Target, ribonuclease P protein component: MIVKKKFRLKKDQDFKQVIAANHVQKNRIFVVYSNANEMGYPRVGISVSKKVGSAVTRNRIRRQIRMMVDQIINLEESVDLLIIVRSEYLNGDFEKNSKKLYELIDVPRRIINE

Starting antibody Fv (VH and VL, each numbered sequentially): VH: QVQLQESGPGLVKPSETLSLTCTVSGGSISRSYYYWGWIRQPPGKGLEWIGSIDYDGYAYYNPSLKSRVTISVDTSKNQFSLKMNSMTAADTAVYYCAREVSINVGGRLFTRSIVFAYWGQGTLVTVSS VL: QSALTQPPSVSGAPGQRVAISCTGSSANIGAGNYVHWYQQLPRTAPKLLIYGNSNRPSGVPDRFSGSQSGTSASLVITGLQPEDEADYFCQSYDVSRKVLVFGTGTKVTVL

This is the structural model for those sequences.
């Protein structure tokens, strides 16, 4: 679902706009920028540093991140999301990396108490 | 119920390093979506966020203090700590530890914020020669 | 030089309504970041009073309410009680400074 072209951020102008909004969350593995959009659907961009590995490795990581996002994304949510993958990604498996991504982008609703 | 308790010296000499520890009881420090923060309040003044840390040891700092602050976590002791170098009289304050929570109040993906739900009692740190 | 400005003090008689403003900018409240409110009774730690602009934690009386519009937020206390005499702080996130920021604080005095 999220692999469809309309749900992808284009690198140039769209990336710059999301970064410029400066809503950023990060941990050891990911940096995530977000911004509201007016499309009626989400757009997701994935950036993997050349330090992480070869082009083949980086493309495999992009596919893995798209799989992680597809499991939780609401296709009616009007949000632009830029996920930047840090080199620590290589030190985890799919399950650990998924958990760390979800901690930034899939925050459960909660009522503040115990 | 989660409780937080600060411990450390109440008096620090100028140019020396402050070292504080926060002990967490009634709950585990190793939890997703919870962060462990330090906030200070100079006497009679407002609140200033110093920094926070997750249970994996990834720390977030107030940029104005980052050059001289280190926050660390020890999950085996259920504790987290603050070190602040080069203390001056301007650093005299009550220092609080707090549990902060990433929240989503609208049920929507990507609408989250950080709130300080539980606070320690605070400890006064005076910087005096 | 806090990014969130509050009046230094407000006062009211018991039973009356007081409102506390929290004035921010396009870099914080105006960027869509939530506003939280804390009550600090004398010689005590702050206590969470309102979160996510307008939500009350369990145990907070419904005479406390919060709202947000544009680049500002407001805390309203209706039916003012003597025990409401305290300092009140708003809090948000500033995207340009990359810092969790507290308001300058407001002392509420009950006459």
């Amino acid at each position: 679902m999220i692999v469809k072209k309309k749900f992808r951020l284009k690198k140039d102008q769209d990336f710059k706009q999301v970064i410029a909004a400066n809503h950023v969350q990060k941990n050891r593995i990911f940096v995530v920028y977000s911004n509201a959009n007016e499309m009626g659907y989400p757009r997701v961009g994935i950036s993997v540093s050349k330090k992480v590995g070869s082009a083949v490795t980086r493309n495999r990581i992009r596919r893995q991140i798209r799989m992680m996002v597809d499991q939780i994304i609401n296709l009616e949510e009007s949000v632009d999301l830029l996920i930047i993958v840090r080199s620590e990604y290589l030190n985890g498996d799919f399950e650990k990396n998924s958990k760390k991504l979800y901690e930034l982008i899939d925050v459960p609703r909660r009522i503040i108490n115990e | 119920q989660v409780q937080l308790q600060e411990s450390g010296p109440g008096l620090v000499k100028p140019s020396e390093t402050l070292s504080l520890t926060c002990t967490v009881s009634g709950g585990s420090i190793s939890r997703s979506y919870y962060y462990w923060g330090w906030i200070r309040q100079p006497p009679g003044k407002g609140l200033e966020w110093i920094g926070s840390i997750d249970y994996d040891g990834y720390a977030y700092y107030n940029p104005s203090l980052k050059s001289r602050v280190t926050i660390s976590v020890d999950t085996s002791k259920n504790q987290f700590s603050l070190k602040m170098n080069s203390m001056t009289a301007a650093d005299t304050a009550v220092y609080y530890c707090a549990r902060e929570v990433s929240i989503n109040v609208g049920g929507r993906l990507f609408t989250r914020s950080i709130v300080f739900a539980y606070w320690g009692q605070g400890t006064l740190v005076t910087v005096s020669s | 030089q806090s990014a969130l400005t509050q009046p230094p003090s407000v006062s009211g008689a018991p039973g009356q309504r007081v409102a506390i403003s929290c004035t921010g900018s396009s870099a914080n409240i105006g960027a869509g970041n939530y506003v939280h409110w804390y009550q600090q009774l004398p010689r005590t730690a702050p206590k969470l009073l309102i979160y996510g602009n307008s939500n009350r934690p369990s145990g907070v009386p419904d005479r406390f309410s919060g709202s947000q519009s544009g680049t500002s937020a407001s805390l309203v206390i209706t039916g003012l009680q003597p025990e409401d005499e305290a300092d009140y702080f708003c809090q948000s996130y500033d995207v340009s400074r990359k810092v969790l920021v507290f308001g300058t604080g407001t002392k509420v005095t009950v006459l």

All structures and binding changes described here are computational predictions, not experimental observations.

## Step 1: VH Y33W, R112F and A117D

VH Y33, in CDR-H1, lies against target E103, V107 and P108 and hydrogen-bonds to the D106 backbone. In CDR-H3, VH R112 hydrogen-bonds to target Q25 and contacts V107, while VH A117 grazes target I112.

Compared with the starting design, which is the initial reference, predicted binding is much weaker. The variant has no reliable pose, so no single replacement can be blamed, and none is kept.

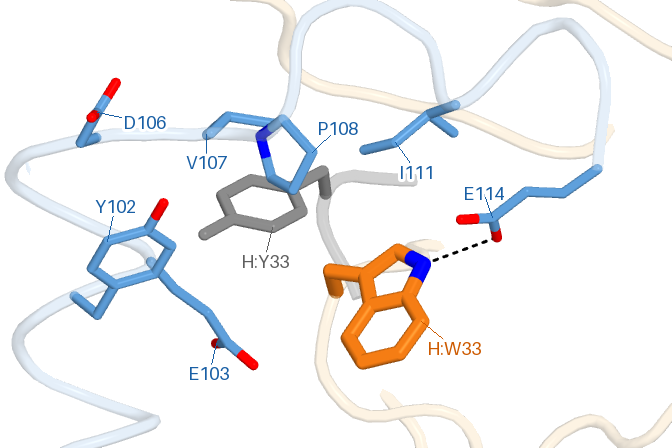
VH Y33W near target E103, D106, V107 and P108, with the old side chain gray, the new one orange and target residues blue. The close-ups each come from a single predicted structure, whose polar contacts are dashed; the text counts only contacts that most of the models share.

## Step 2: VL Y51F

The framework residue VL Y51 rests against target I112, and the replacement removes only its hydroxyl.

If we introduce VL Y51F, the prediction is tighter binding, and the variant becomes the reference. VL F51 still contacts target I112. A less polar ring plausibly suits this aliphatic neighbour, since burying a hydroxyl without a partner is costly.

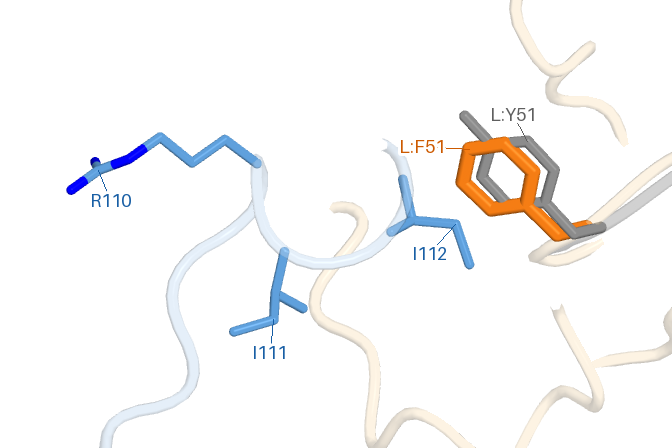
VL Y51F with target R110, I111 and I112.

## Step 3: VL S58G

VL S58, in CDR-L2, makes only marginal contact with target N113 in the reference.

With VL S58G, affinity is expected to decrease sharply, and serine stays. No dependable pose emerges, and so light a contact does not explain the loss. Glycine may make this segment too flexible.

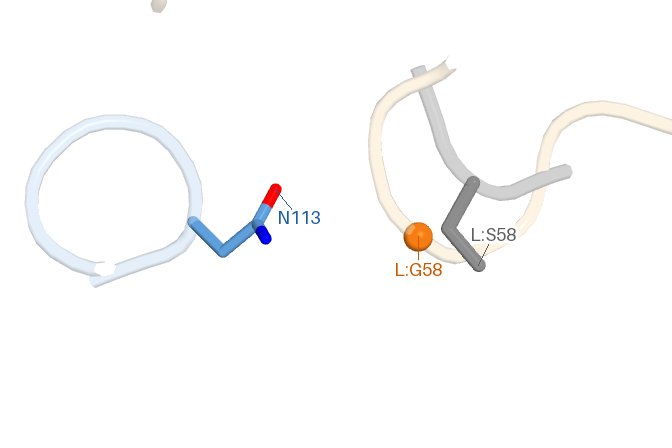
VL S58G with target N113.

## Step 4: VH T111W

VH T111 lies in CDR-H3 and has no persistent contact with the target.

The predicted affinity conferred by VH T111W trails that of the reference by a wide margin, and the variant is set aside. Its placement on the target is uncertain. Exchanging a small, branched side chain for an indole may disturb the loop in this sequence background, although the contacts offer no explanation.

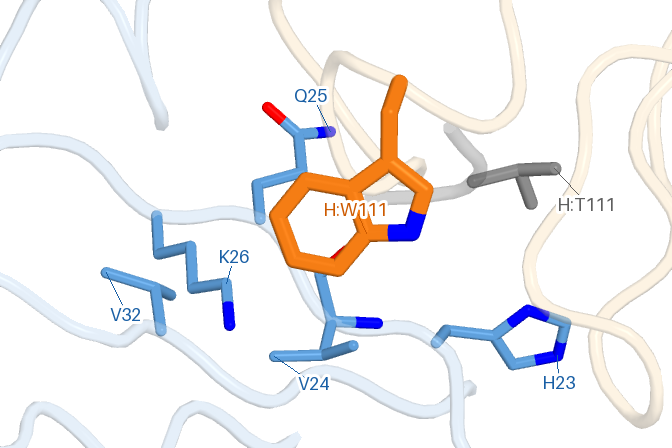
VH T111W laid onto the reference pose, near target H23, V24, Q25 and K26.

## Step 5: VH S32R

VH S32, in CDR-H1, sits against target E103 and hydrogen-bonds to it.

As for VH S32R, the binder is predicted to end up binding far worse, and the reference stands. No bound arrangement is well defined. Arginine could in principle pair with glutamate, but it is probably too long for a site where serine already reaches its partner.

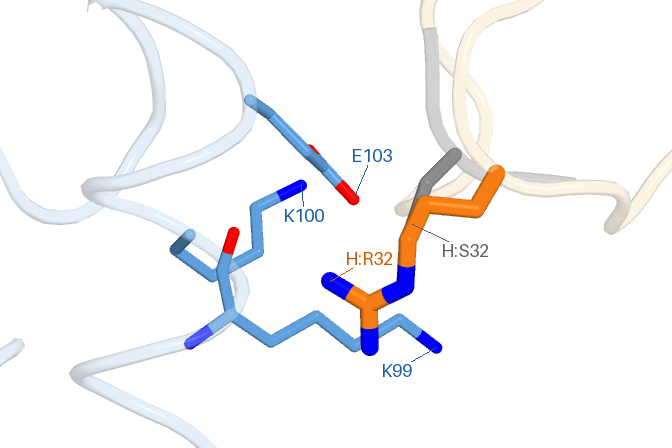
VH S32R laid onto the reference pose, near target K99, K100 and E103.

## Step 6: VH N104L

VH N104, in CDR-H3, hydrogen-bonds to the backbone of target V107 and lies against V107 and R109.

Relative to the reference, VH N104L gives much weaker computed binding and is dropped. The variant cannot be placed reliably. Leucine is similar in size to asparagine but lacks its amide, which suggests that this stretch of target backbone favors a polar partner.

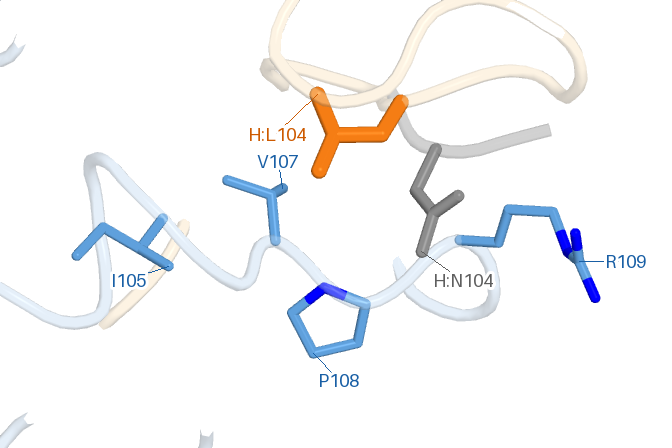
VH N104L with target I105, V107, P108 and R109.

## Step 7: VH F110N

In the reference, the ring of VH F110 in CDR-H3 rests on target S34, N35, A36 and V79.

If we introduce VH F110N, what we see in the prediction is much looser binding, so phenylalanine is retained. No credible pose is found. A smaller, polar side chain probably cannot replace the broad nonpolar surface that the ring buries.

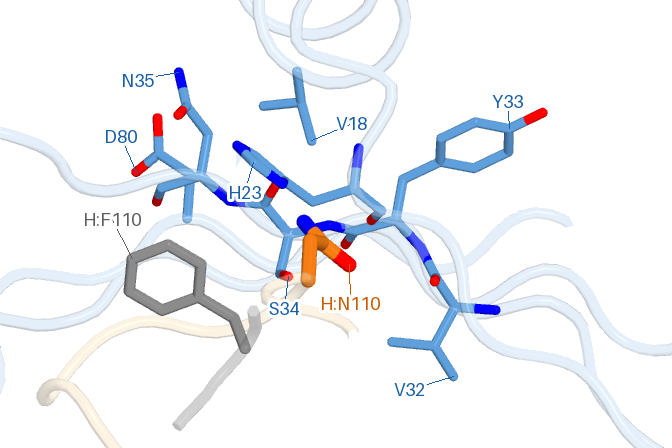
VH F110N laid onto the reference pose, near target V32, Y33, S34, N35 and D80.

## Step 8: VH Y33I, V101I and F110S

VH Y33 contacts target Y102, E103, V107, P108 and I111 and hydrogen-bonds to the D106 backbone. In CDR-H3, VH V101 meets target I111, and VH F110 covers target S34, N35, A36 and V79.

With these replacements, affinity is expected to fall steeply, and none is carried forward. The pose is unresolved. Losing both aromatic rings is a plausible cause, consistent with step 7, but the individual effects cannot be separated.

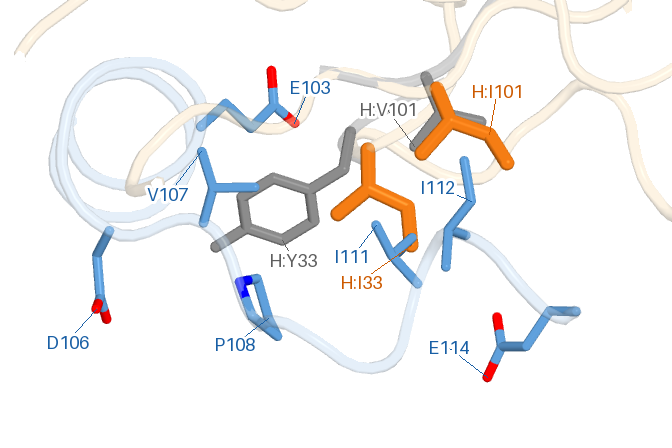
VH Y33I and V101I laid onto the reference pose, near target E103, D106, V107, P108 and I111.

## Step 9: VH V105P

VH V105, in CDR-H3, only brushes target R109.

The predicted affinity conferred by VH V105P exceeds that of the reference, and the replacement is kept alongside VL Y51F. Proline touches target R109 just as lightly, but contacts change elsewhere. VH N104 gains a backbone-to-backbone hydrogen bond with target P108, and VH Y33 gains a hydrogen bond to the backbone of target Y102, while VL L48 loses contact with target I112. Proline restricts backbone rotation and may hold CDR-H3 in a shape that fits the target better.

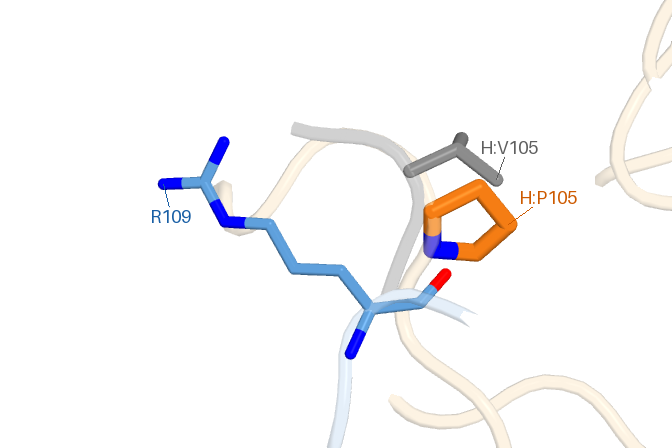
VH V105P with target R109.

## Step 10: VH N104D

VH N104 now lies against target V107 and shares a backbone hydrogen bond with target P108. Aspartate has nearly the same shape but is negatively charged.

As for VH N104D, the modelled binder ends up binding far worse, and asparagine stays. VH D104 still contacts target V107, but the pose shifts and the bond to P108 disappears. VH Y33 no longer rests on target Y102, and VH F110 leaves target I73 and V79. A charge may be poorly tolerated near backbone carbonyls and target D106. Together with step 6, this suggests a need for a side chain that is both polar and neutral.

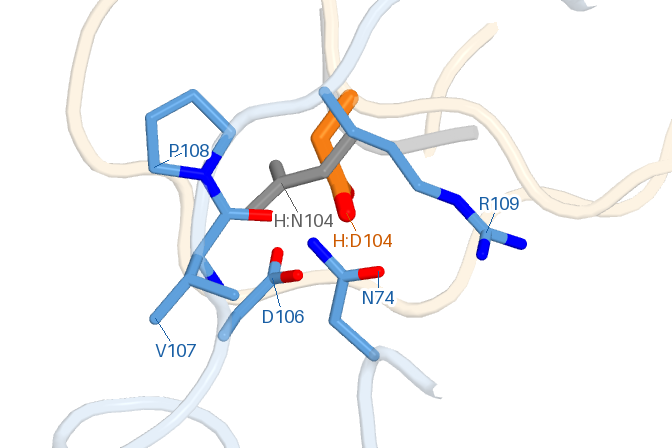
VH N104D with the earlier binder laid onto the new pose, near target D106, V107, P108 and R109.

## Step 11: VH D56E, Y58K and G106P

In CDR-H2, VH D56 forms a salt bridge with target K100 and hydrogen-bonds through its backbone to target R28. VH Y58 lies along target K26, N27, R28 and R86, hydrogen-bonding to R86. VH G106, in CDR-H3, grazes target R109.

Against the reference, this combination is much weaker in predicted binding and is discarded. It yields no trustworthy pose. Lysine may be repelled by the basic patch that the tyrosine covered, although the longer acid or the added proline could also be responsible.

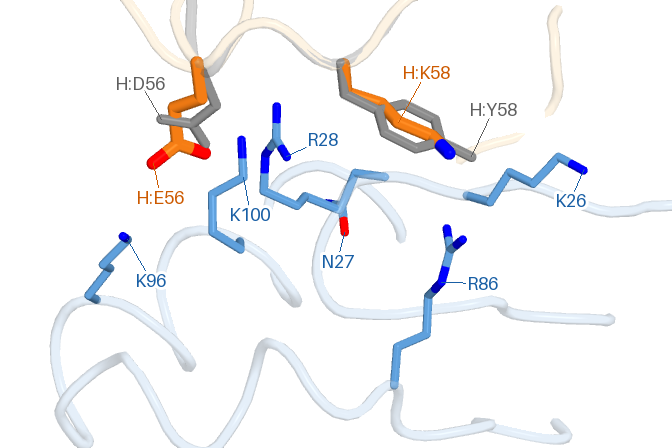
VH Y58K and D56E laid onto the reference pose, near target K26, N27, R28, R86 and K100.

## Step 12: VH T111W with VL V95N and K98Q

VH T111 still has no lasting target contact. In CDR-L3, the backbone of VL V95 hydrogen-bonds to target N22, which VL K98 touches only lightly.

If we introduce these replacements together, the prediction is tighter binding, and all three enter the reference. VH W111 rests against target H23, VL N95 keeps the backbone bond to target N22, and VL Q98 skims target N22 and V24. VH Y34 also gains a hydrogen bond to the backbone of target E114.

Contact between the indole and the histidine ring may help, yet the same tryptophan was strongly disfavored in step 4. Its effect appears to depend on context, perhaps on the VL replacements or on VH P105, and no single replacement can be credited.

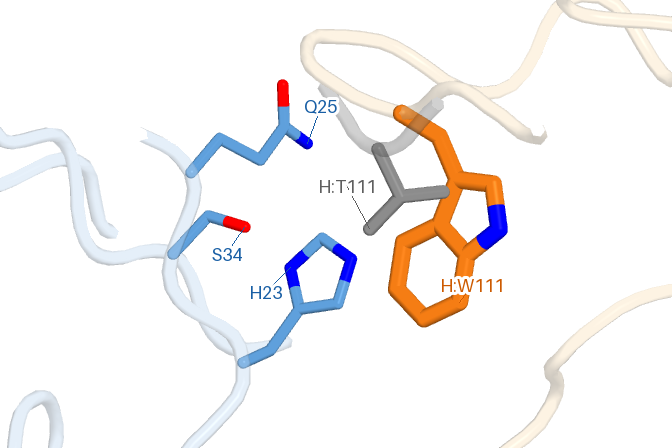
VH T111W with target H23, Q25 and S34.

## Step 13: VH Y33N, G57P and W111G

VH Y33 contacts target Y102, E103, D106, V107 and P108, hydrogen-bonding to the backbones of Y102 and D106. The backbone of VH G57, in CDR-H2, hydrogen-bonds to target R28, and VH W111 lies on target H23.

With this set, computed affinity decreases greatly, and the reference is unchanged. VH N33 keeps only target E103, while VH P57 and G111 scarcely reach target R28 and H23, respectively. VH Y58 and Y60 lose their respective hydrogen bonds to target R86 and K26, and VH F110 leaves target I73. VH D54 also comes close to the like-charged target E103.

A new salt bridge from VH D56 to target K96 and a hydrogen bond from VH R99 to the target E114 backbone evidently do not compensate. Lost aromatic surface and an altered CDR-H2 backbone may both contribute.

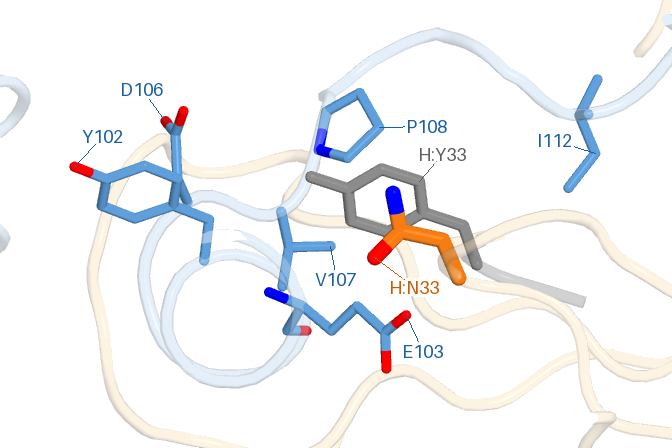
VH Y33N with target Y102, E103, D106, V107 and P108.

## Step 14: VH Y34K, D56E and G106A

VH Y34, in CDR-H1, hydrogen-bonds to the backbones of target I112 and E114. VH D56 pairs with target K100 and bonds through its backbone to target R28, while VH G106 lightly touches target R109.

The predicted affinity conferred by these replacements falls far behind that of the reference, and they are not adopted. No reliable pose is obtained. Lysine may fail to reproduce the tyrosine's hydrogen bonds. VH D56E and the loss of VH G106 also occur in step 11, which makes both suspect, but neither is tested alone.

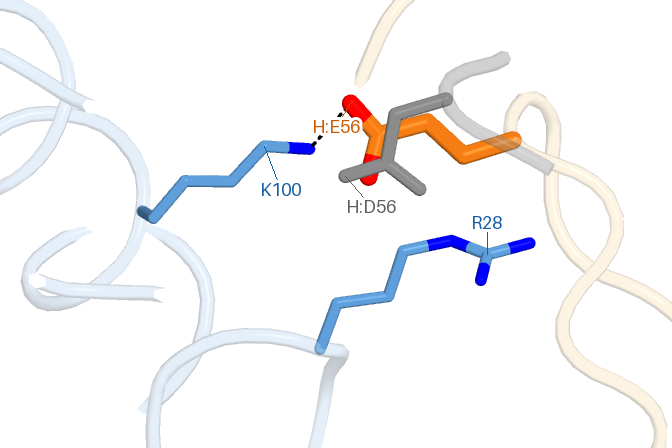
VH D56E with target R28 and K100.

## The resulting design and what the target favors

The best design is that of step 12, which carries VH V105P and T111W with VL Y51F, V95N and K98Q. It is predicted to bind far better than the starting design, and its interface is modelled with confidence.

Final sequence: VH: QVQLQESGPGLVKPSETLSLTCTVSGGSISRSYYYWGWIRQPPGKGLEWIGSIDYDGYAYYNPSLKSRVTISVDTSKNQFSLKMNSMTAADTAVYYCAREVSINPGGRLFWRSIVFAYWGQGTLVTVSS VL: QSALTQPPSVSGAPGQRVAISCTGSSANIGAGNYVHWYQQLPRTAPKLLIFGNSNRPSGVPDRFSGSQSGTSASLVITGLQPEDEADYFCQSYDNSRQVLVFGTGTKVTVL

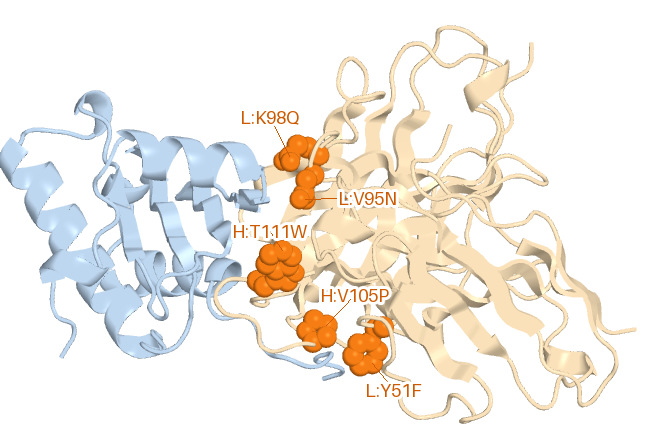
The whole final complex, with the target pale blue, the binder pale orange and side chains that differ from the start shown as orange spheres.

The predictions favor a binder that grips the target's C-terminal region mainly through VH. A small hydrogen-bonding residue at VH 32 suits target E103, and a neutral amide at VH 104 suits the stretch around target V107. Tyrosines at VH 33 and 34 bond to the target backbone, although they are replaced only in combinations. Nonpolar rings are favored at VH 110, against target I73, V79, L81 and I105, and at VL 51, which finally rests on target I111 along with VH V101, I103 and V115.

The target's basic surface is met by CDR-H2, where VH D54 and D56 pair with target K100 and VH Y58 and Y60 cover target K26 to R28 and R86. Nearby, VH R112 hydrogen-bonds to target Q25. Proline is favored at VH 105, while tryptophan at VH 111, against target H23, is supported only in a design that also has VH P105 and VL N95 and Q98.

The predictions disfavor arginine at VH 32, leucine or aspartate at VH 104, a small polar residue at VH 110, glycine at VL 58, and the tested combinations that replace VH interface tyrosines. They also advise against assuming that a position with little target contact is free to change, since such replacements move predicted binding in both directions.